# Mutations in a helical minibinder against an Rv2179c-like exoribonuclease domain

The starting design is a 93-residue helical minibinder directed at a 3'-5' exoribonuclease Rv2179c-like domain-containing protein from the FCB group.

Target sequence: MRNILIIDIETTGTKPGCKVLSIGAFGFNKEGQQVSFYERINPEQLAQEMFFDEDSTMEWWRKQDESVMLEAFGGEKGPAEVLSEFKQFFYKNFNPGRGSCKFTVWSCGIDFDFPILGELFARTGVSPLWKFWQQRDYRTIKELFPEVKANEGNVEKHNALEDAKAQMRGLRYFFGLQLAPAKSIQ

Starting design: MGYYETDEEHDKMMKEVKEGGGDIDLYAAIHRQKTLRRKLKRYKERLKELKKSGAPKEDIEETKNAIKRTKEYMKSNYKYIKKKLKEFRKAQQ

The predicted pose of the binder on its target:
Amino acid sequence: MRNILIIDIETTGTKPGCKVLSIGAFGFNKEGQQVSFYERINPEQLAQEMFFDEDSTMEWWRKQDESVMLEAFGGEKGPAEVLSEFKQFFYKNFNPGRGSCKFTVWSCGIDFDFPILGELFARTGVSPLWKFWQQRDYRTIKELFPEVKANEGNVEKHNALEDAKAQMRGLRYFFGLQLAPAKSIQ
Amino acid sequence: MGYYETDEEHDKMMKEVKEGGGDIDLYAAIHRQKTLRRKLKRYKERLKELKKSGAPKEDIEETKNAIKRTKEYMKSNYKYIKKKLKEFRKAQQ
Repeated sequence: MRNILIIDIETTGTKPGCKVLSIGAFGFNKEGQQVSFYERINPEQLAQEMFFDEDSTMEWWRKQDESVMLEAFGGEKGPAEVLSEFKQFFYKNFNPGRGSCKFTVWSCGIDFDFPILGELFARTGVSPLWKFWQQRDYRTIKELFPEVKANEGNVEKHNALEDAKAQMRGLRYFFGLQLAPAKSIQ
Repeated sequence: MGYYETDEEHDKMMKEVKEGGGDIDLYAAIHRQKTLRRKLKRYKERLKELKKSGAPKEDIEETKNAIKRTKEYMKSNYKYIKKKLKEFRKAQQ
């Protein structure tokens, strides 16, 4: 596999403009090497930048194990610093500034992670790293092919990188089905 | 002084906020100050070890930069805690 990245985020809401607490990404770069990214974002600096919390999402966090909640809210770096690091990671591995962009970016689902990230990019002055037609929806694949979910494996930690890794295990299973040769036509 | 308060002082503040129904952001910020203080201690110890062992200058400079960044995060986080803790305590009246 190459030219593919799963992105997962942890947030304080479900709409663009909520805080992005962390960005996790896992995939295979243009050379076919396995690559990952994980950074947390300081929620106090996100609040200073006027990113909001949704009450229902914050209530969900209160119900999580204390260690899970403290991990998620423990980011130290500001959003501009984290996005600069993510941009550097992305350019190194996928080189989006060249003509033909052969990579795809995936999330579960594209109506959640990408719009929220898009607002974060815009408000921190980061230009889009991919075109909208390069976006792919892992949630749709999972619902069309129920065994994809079963092949994610067990994910006990609520962590954006570990979730992205699990999603990639499911997606690799899906692509393995598509690449399997037809043994018999009859 | 907020940068170097003891673990006991931080844990007492965390308990106060948790039991008083304080928000996650304040609770997590108090915990983050403890984590940063412990990280700062580890970086300072690592710097001493690197200098004593004659490590490459690049490794020493990298550790010095980590110390500087950690102190900057602690300063910013402390200001946030002081503001929010004051608001929380006023709301408990």

All structures and mutation effects described here are computed predictions, not measurements.

The binder sits mainly on its second helix. At one end, its I24, Y27, A28 and H31 cover a largely hydrophobic target patch formed by M58, W61, R62, M69, L70 and F73. Farther along, binder R32, L36 and K39 meet an acidic region around target E44 and E76, which Y73, S76 and Y80 also reach from helix 3. Helix 1 contributes a salt bridge from K18 to target E66.

## Round 1: Y80S

The Y80S variant is predicted to bind the target more avidly than the starting design. On helix 3, a tyrosine resting against target E44 becomes a serine that hydrogen-bonds to it. Binder R32 also gains a hydrogen bond to the backbone of target G75, while binder D25 loses its salt bridge to target K19. The smaller side chain may let the helices settle more favorably. Y80S is carried forward.

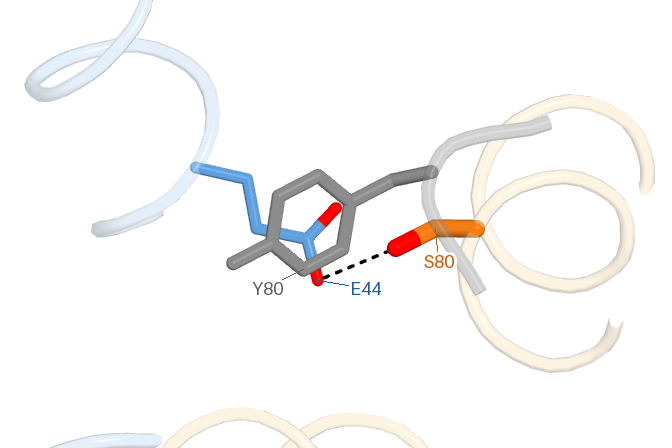
Y80S beside target E44, with the old side chain in gray, the new one in orange and target residues in blue. These views use one predicted model apiece and draw its polar contacts as dashes; only those that persist from model to model count as bonds in the text.

## Round 2: K39L+K84R

With K39L+K84R, predicted binding worsens sharply against the best design so far. K39, on helix 2, forms a salt bridge with target E76, whereas K84, on helix 3, only grazes target E44. The variant cannot be placed reliably, so its contacts are unknown. Leucine's lack of charge is a plausible cause, but the two mutations are not separated here. Both are discarded.

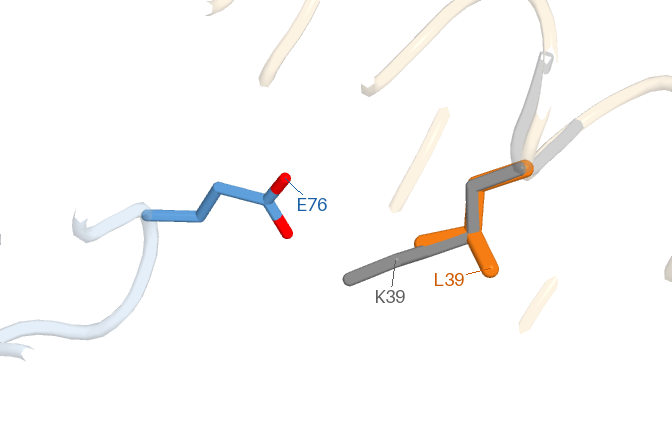
K39L near target E76, with the variant laid onto the earlier design's pose.

## Round 3: K39Q

If K39Q is made, binding is expected to be far poorer. Glutamine is long and polar but cannot reproduce lysine's salt bridge with target E76, and no dependable binding arrangement emerges. This single mutation suggests that the positive charge matters, and K39 stays.

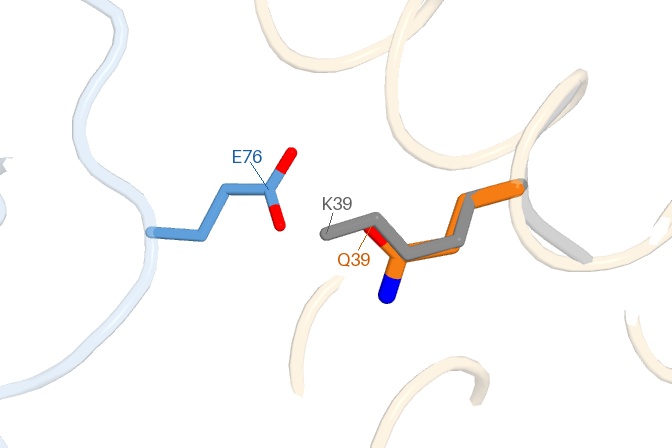
K39Q near target E76, superimposed on the earlier design's pose.

## Round 4: S80N+K84Q

Within the binder, S80N+K84Q greatly decreases predicted affinity. N80 keeps the hydrogen bond to target E44 and also presses against that residue, while Q84 gives up lysine's faint contact with it. Extra bulk at position 80 or lost charge near an acidic surface could be responsible, but the contacts do not settle which. Neither mutation is kept.

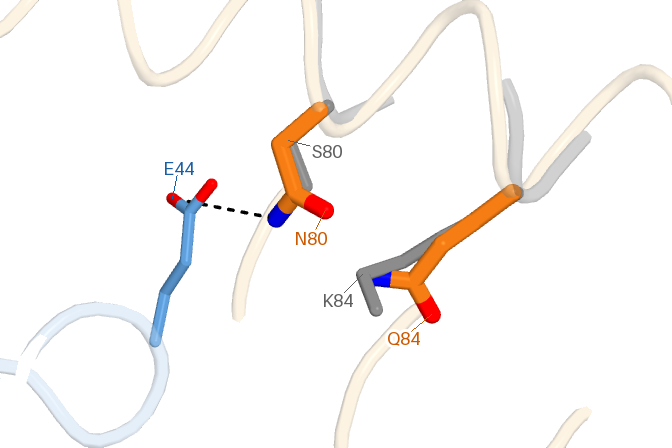
S80N+K84Q with target E44.

## Round 5: H31F+K84H

The H31F+K84H variant is predicted to bind far less avidly than the best design so far. H31 lies against target L70 in the hydrophobic patch, and K84 skims target E44. Although phenylalanine might seem a natural partner for leucine, the variant has no reliable placement. Either mutation could account for this, and both are dropped.

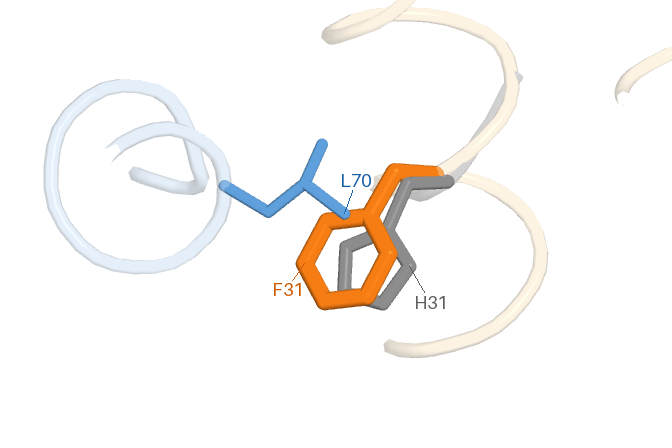
H31F near target L70, overlaid on the earlier design's pose.

## Round 6: S80R

With S80R, modelled binding worsens greatly. Arginine leans on target E44 without forming a salt bridge or retaining serine's hydrogen bond. Binder K84 now pairs with E44, binder R32 loses that pairing, and the binder's acidic D25 ends up near the same glutamate. The long side chain appears to disturb its surroundings despite its complementary charge. S80 stays.

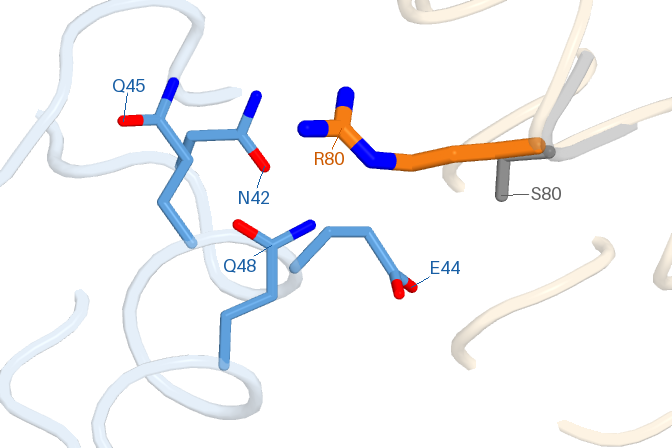
S80R with target N42, E44, Q45 and Q48.

## Round 7: I24A+L36D

If I24A+L36D is made, binding is expected to be much poorer. I24 nestles among target M58, W61, R62, M69 and F73, and L36 rests against target E76. The variant cannot be positioned with confidence. Alanine would leave the hydrophobic patch underfilled, and aspartate would put a negative charge beside a glutamate, so either could do harm. The pair is discarded.

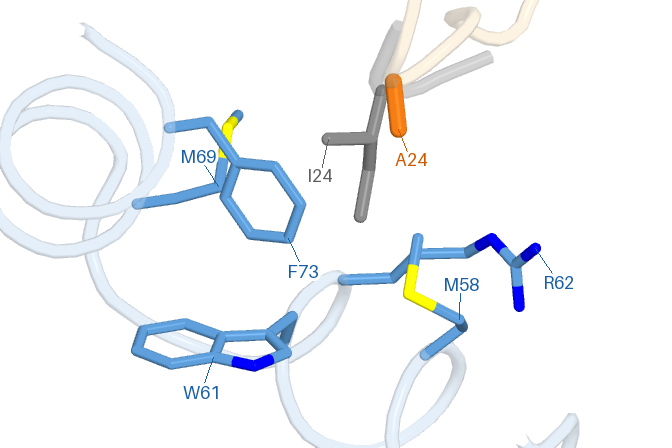
I24A among target M58, W61, R62, M69 and F73, laid onto the earlier design's pose.

## Round 8: M74K+S76N

The M74K+S76N change increases the binder's predicted affinity. Neither helix 3 position holds a steady target contact just before or after the change, although S76 hydrogen-bonds to target E44 in the starting design. Elsewhere, binder Y73 gains packing against target K77, and binder K84 against target E44. The benefit may be indirect, through the seating of helix 3, and cannot be assigned to either mutation. Both are carried forward.

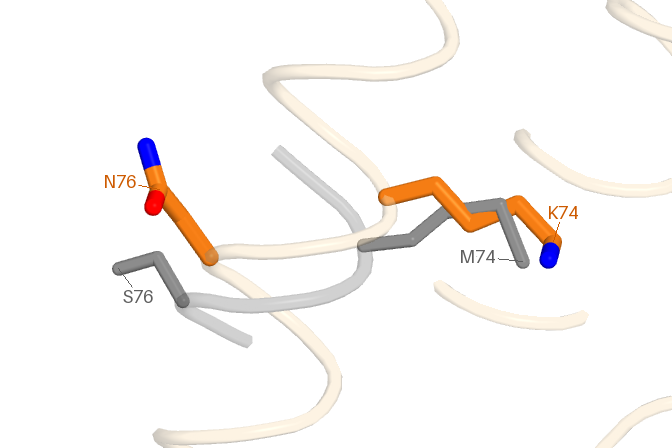
M74K+S76N, with no target residue close enough to be drawn.

## Round 9: R32N

The R32N variant is expected to bind much less avidly than the best design so far. From helix 2, R32 forms a salt bridge with target E44, hydrogen-bonds to the target backbone at F73 and G75, and lies along E76. Asparagine merely rests against target G74. It probably lacks the reach and charge for this network, and contacts gained elsewhere do not compensate. R32 stays.

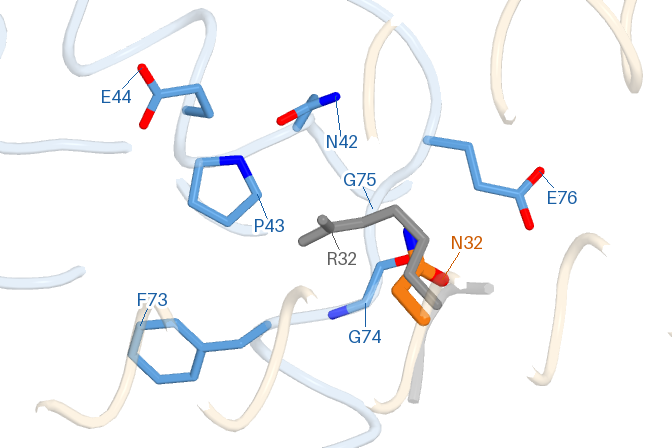
R32N with target N42, P43, E44 and F73 through E76.

## Round 10: D25T

With D25T, predicted binding improves. D25, on helix 2, sits near the like-charged target D53, whereas neutral threonine only brushes target E44, D53, M58 and F73. Relief of repulsion is a likely explanation.

Binder R32 exchanges its salt bridge with target E44 for a hydrogen bond and packing with target N42, and binder Y73 gains contact with target E76. Binder S80 loses its hydrogen bond to E44, so neither of these bonds to E44 appears essential. D25T is carried forward.

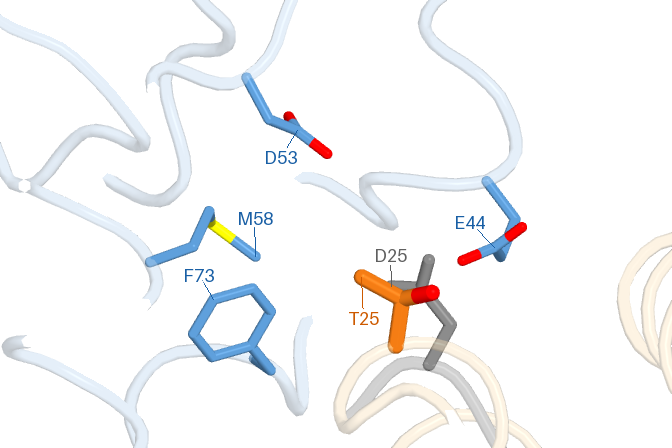
D25T with target E44, D53, M58 and F73.

## Round 11: A28M+R69E

If A28M+R69E is made, binding is predicted to be far poorer. A28 sits against target F73, and R69, on helix 3, lightly contacts target E81. No trustworthy placement is found for the variant. Methionine may crowd a snug site, or glutamate may repel E81. Neither is kept.

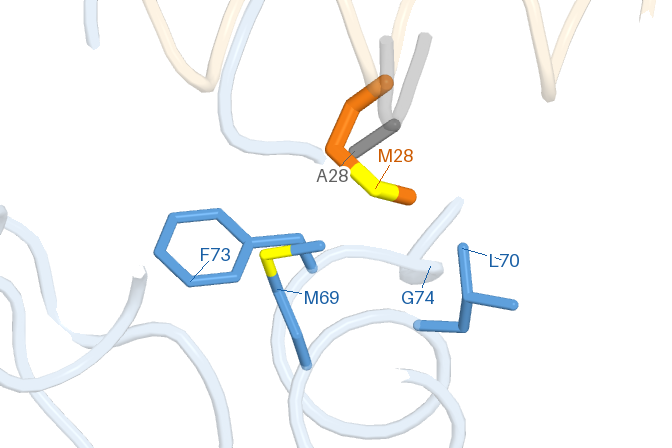
A28M with target M69, L70, F73 and G74.

## Round 12: L36V+S80A

Within the binder, L36V+S80A sharply decreases computed affinity. Both side chains shorten, leaving only marginal contact where L36 meets target E76 and S80 meets target E44. Binder I24 also loses contact with target M69, and binder R32 shifts from target N42 back to E44. Looser packing may explain the decline, though each mutation's share is unknown. Both are dropped.

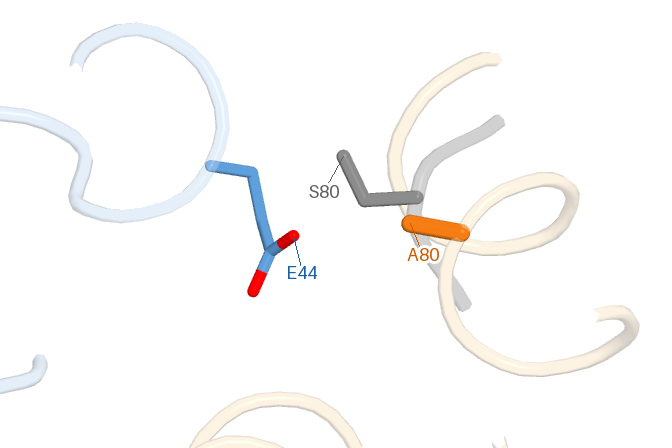
S80A beside target E44.

## Round 13: Y73K

The Y73K variant is predicted to bind less avidly than the best design so far. Y73, on helix 3, spreads across target E76, K77 and E81 and hydrogen-bonds to E81. Lysine makes a salt bridge with E81 but gives up that packing. The broad ring seems to be worth more here than a charge pair, and Y73 stays.

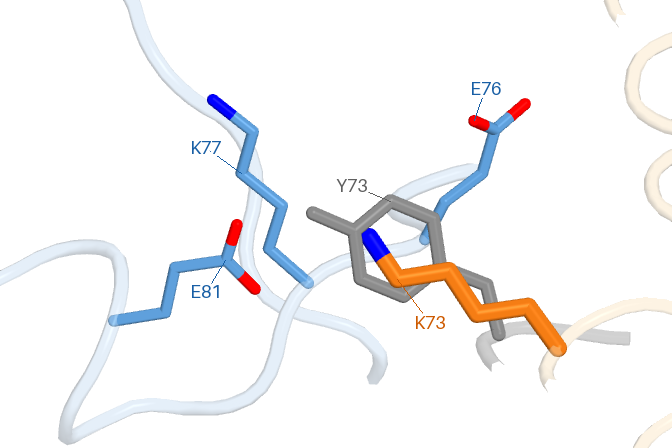
Y73K with target E76, K77 and E81.

## Round 14: R32E

With R32E, modelled binding worsens severely. In the best design so far, R32 hydrogen-bonds to target N42 and the backbone of target F73 and G75, while lying against target E76. The variant has no reliable bound arrangement. Glutamate cannot donate these hydrogen bonds and probably repels the nearby acidic residues. R32 is retained.

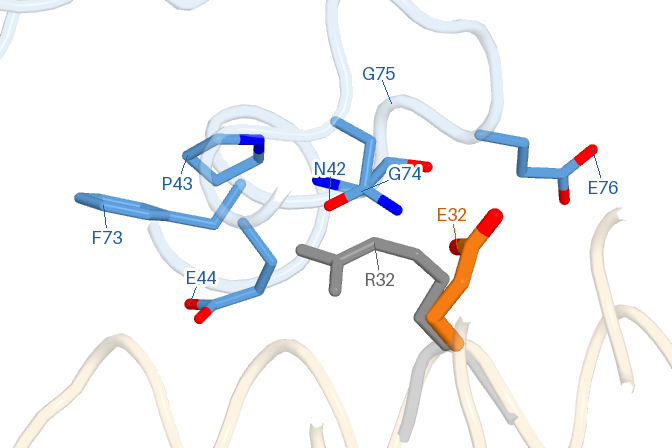
R32E with target N42, P43, E44 and F73 through E76, overlaid on the earlier design's pose.

## Round 15: T35Y

If T35Y is made, binding is expected to be much poorer. T35, on helix 2, scarcely reaches target E76, and tyrosine makes only glancing contact with target R40 and E76. Elsewhere, binder I24 loses contact with target M58, and binder N77 loses a hydrogen bond to target N42. The ring may shift the binder, but its own contacts do not explain so large a loss. T35 stays.

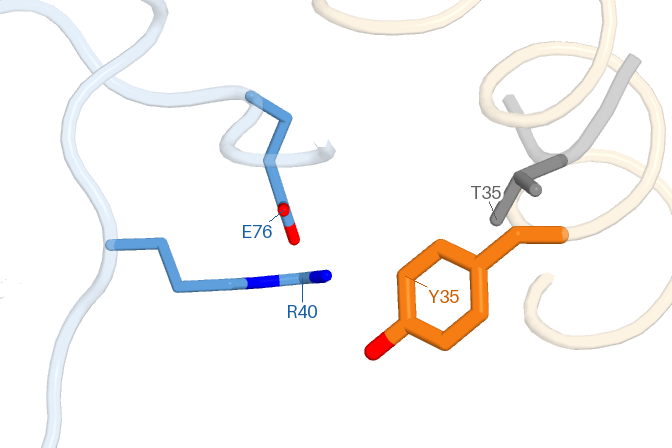
T35Y with target R40 and E76.

## Round 16: G2S

The G2S change leaves predicted affinity about the same. Position 2 lies in a loop at the binder's N terminus, where neither glycine nor serine engages the target consistently. The mutation is not carried forward.

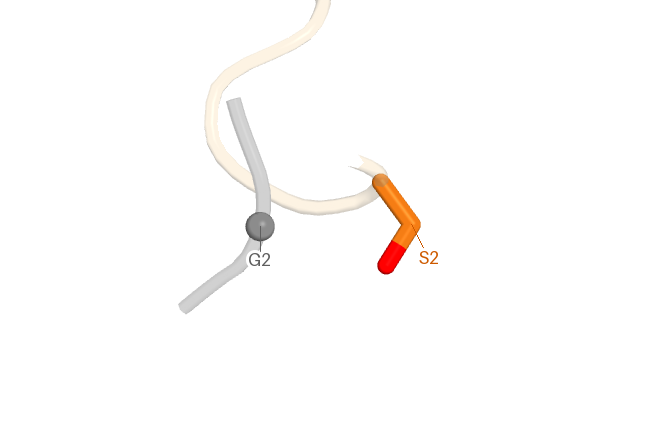
G2S, with no target residue near enough to be drawn.

## Round 17: K39A

The K39A variant is expected to bind less avidly than the best design so far. Alanine loses lysine's salt bridge and most of its contact with target E76. Binder T35 gains a hydrogen bond to E76, and binder R69 a salt bridge to target E81. These may cushion the loss, which is milder than that of K39Q in an earlier design. K39 stays.

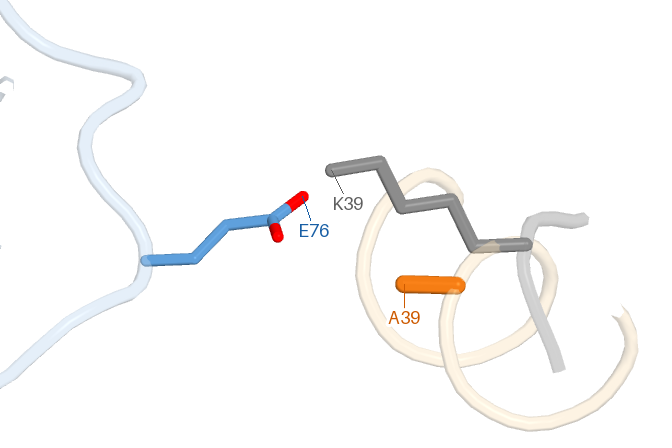
K39A beside target E76.

## The design with D25T+M74K+S76N+Y80S

The best design overall carries D25T+M74K+S76N+Y80S. It is predicted to bind far better than the starting design, and its interface is modelled with confidence.

Final design: MGYYETDEEHDKMMKEVKEGGGDITLYAAIHRQKTLRRKLKRYKERLKELKKSGAPKEDIEETKNAIKRTKEYKKNNYKSIKKKLKEFRKAQQ

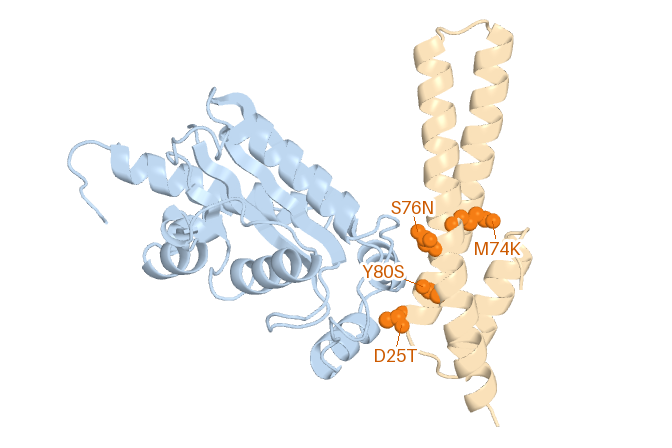
The final complex, with the target in pale blue, the binder in pale orange and the side chains that differ from the start as orange spheres.

## What the predictions favor

On the target's hydrophobic patch, the predictions favor keeping the binder's bulky aliphatic I24, small A28 and ring-bearing Y27 and H31, with K18 and Y27 bonding to target E66. This advice rests largely on contacts, since positions 24, 28 and 31 change only alongside other mutations, and positions 18 and 27 are never varied.

The clearest preferences lie opposite the acidic region. Binder position 32 favors arginine, which reaches the target backbone at F73 and G75. Position 39 favors lysine paired with target E76, and position 73 favors tyrosine's broad ring over lysine. Near target E44, serine at binder position 80 does better than bulky tyrosine or arginine, and near target D53, threonine at position 25 does better than aspartate. Binder L36, N77 and K84 complete the interface against target E76, N42 and E44, respectively.

The predictions disfavor acidic side chains facing this acidic surface, loss of positive charge at binder position 32 or 39, and the large side chains tried at positions 35 and 80. A new salt bridge does not by itself improve predicted binding, particularly when it comes at the cost of existing packing or hydrogen bonds.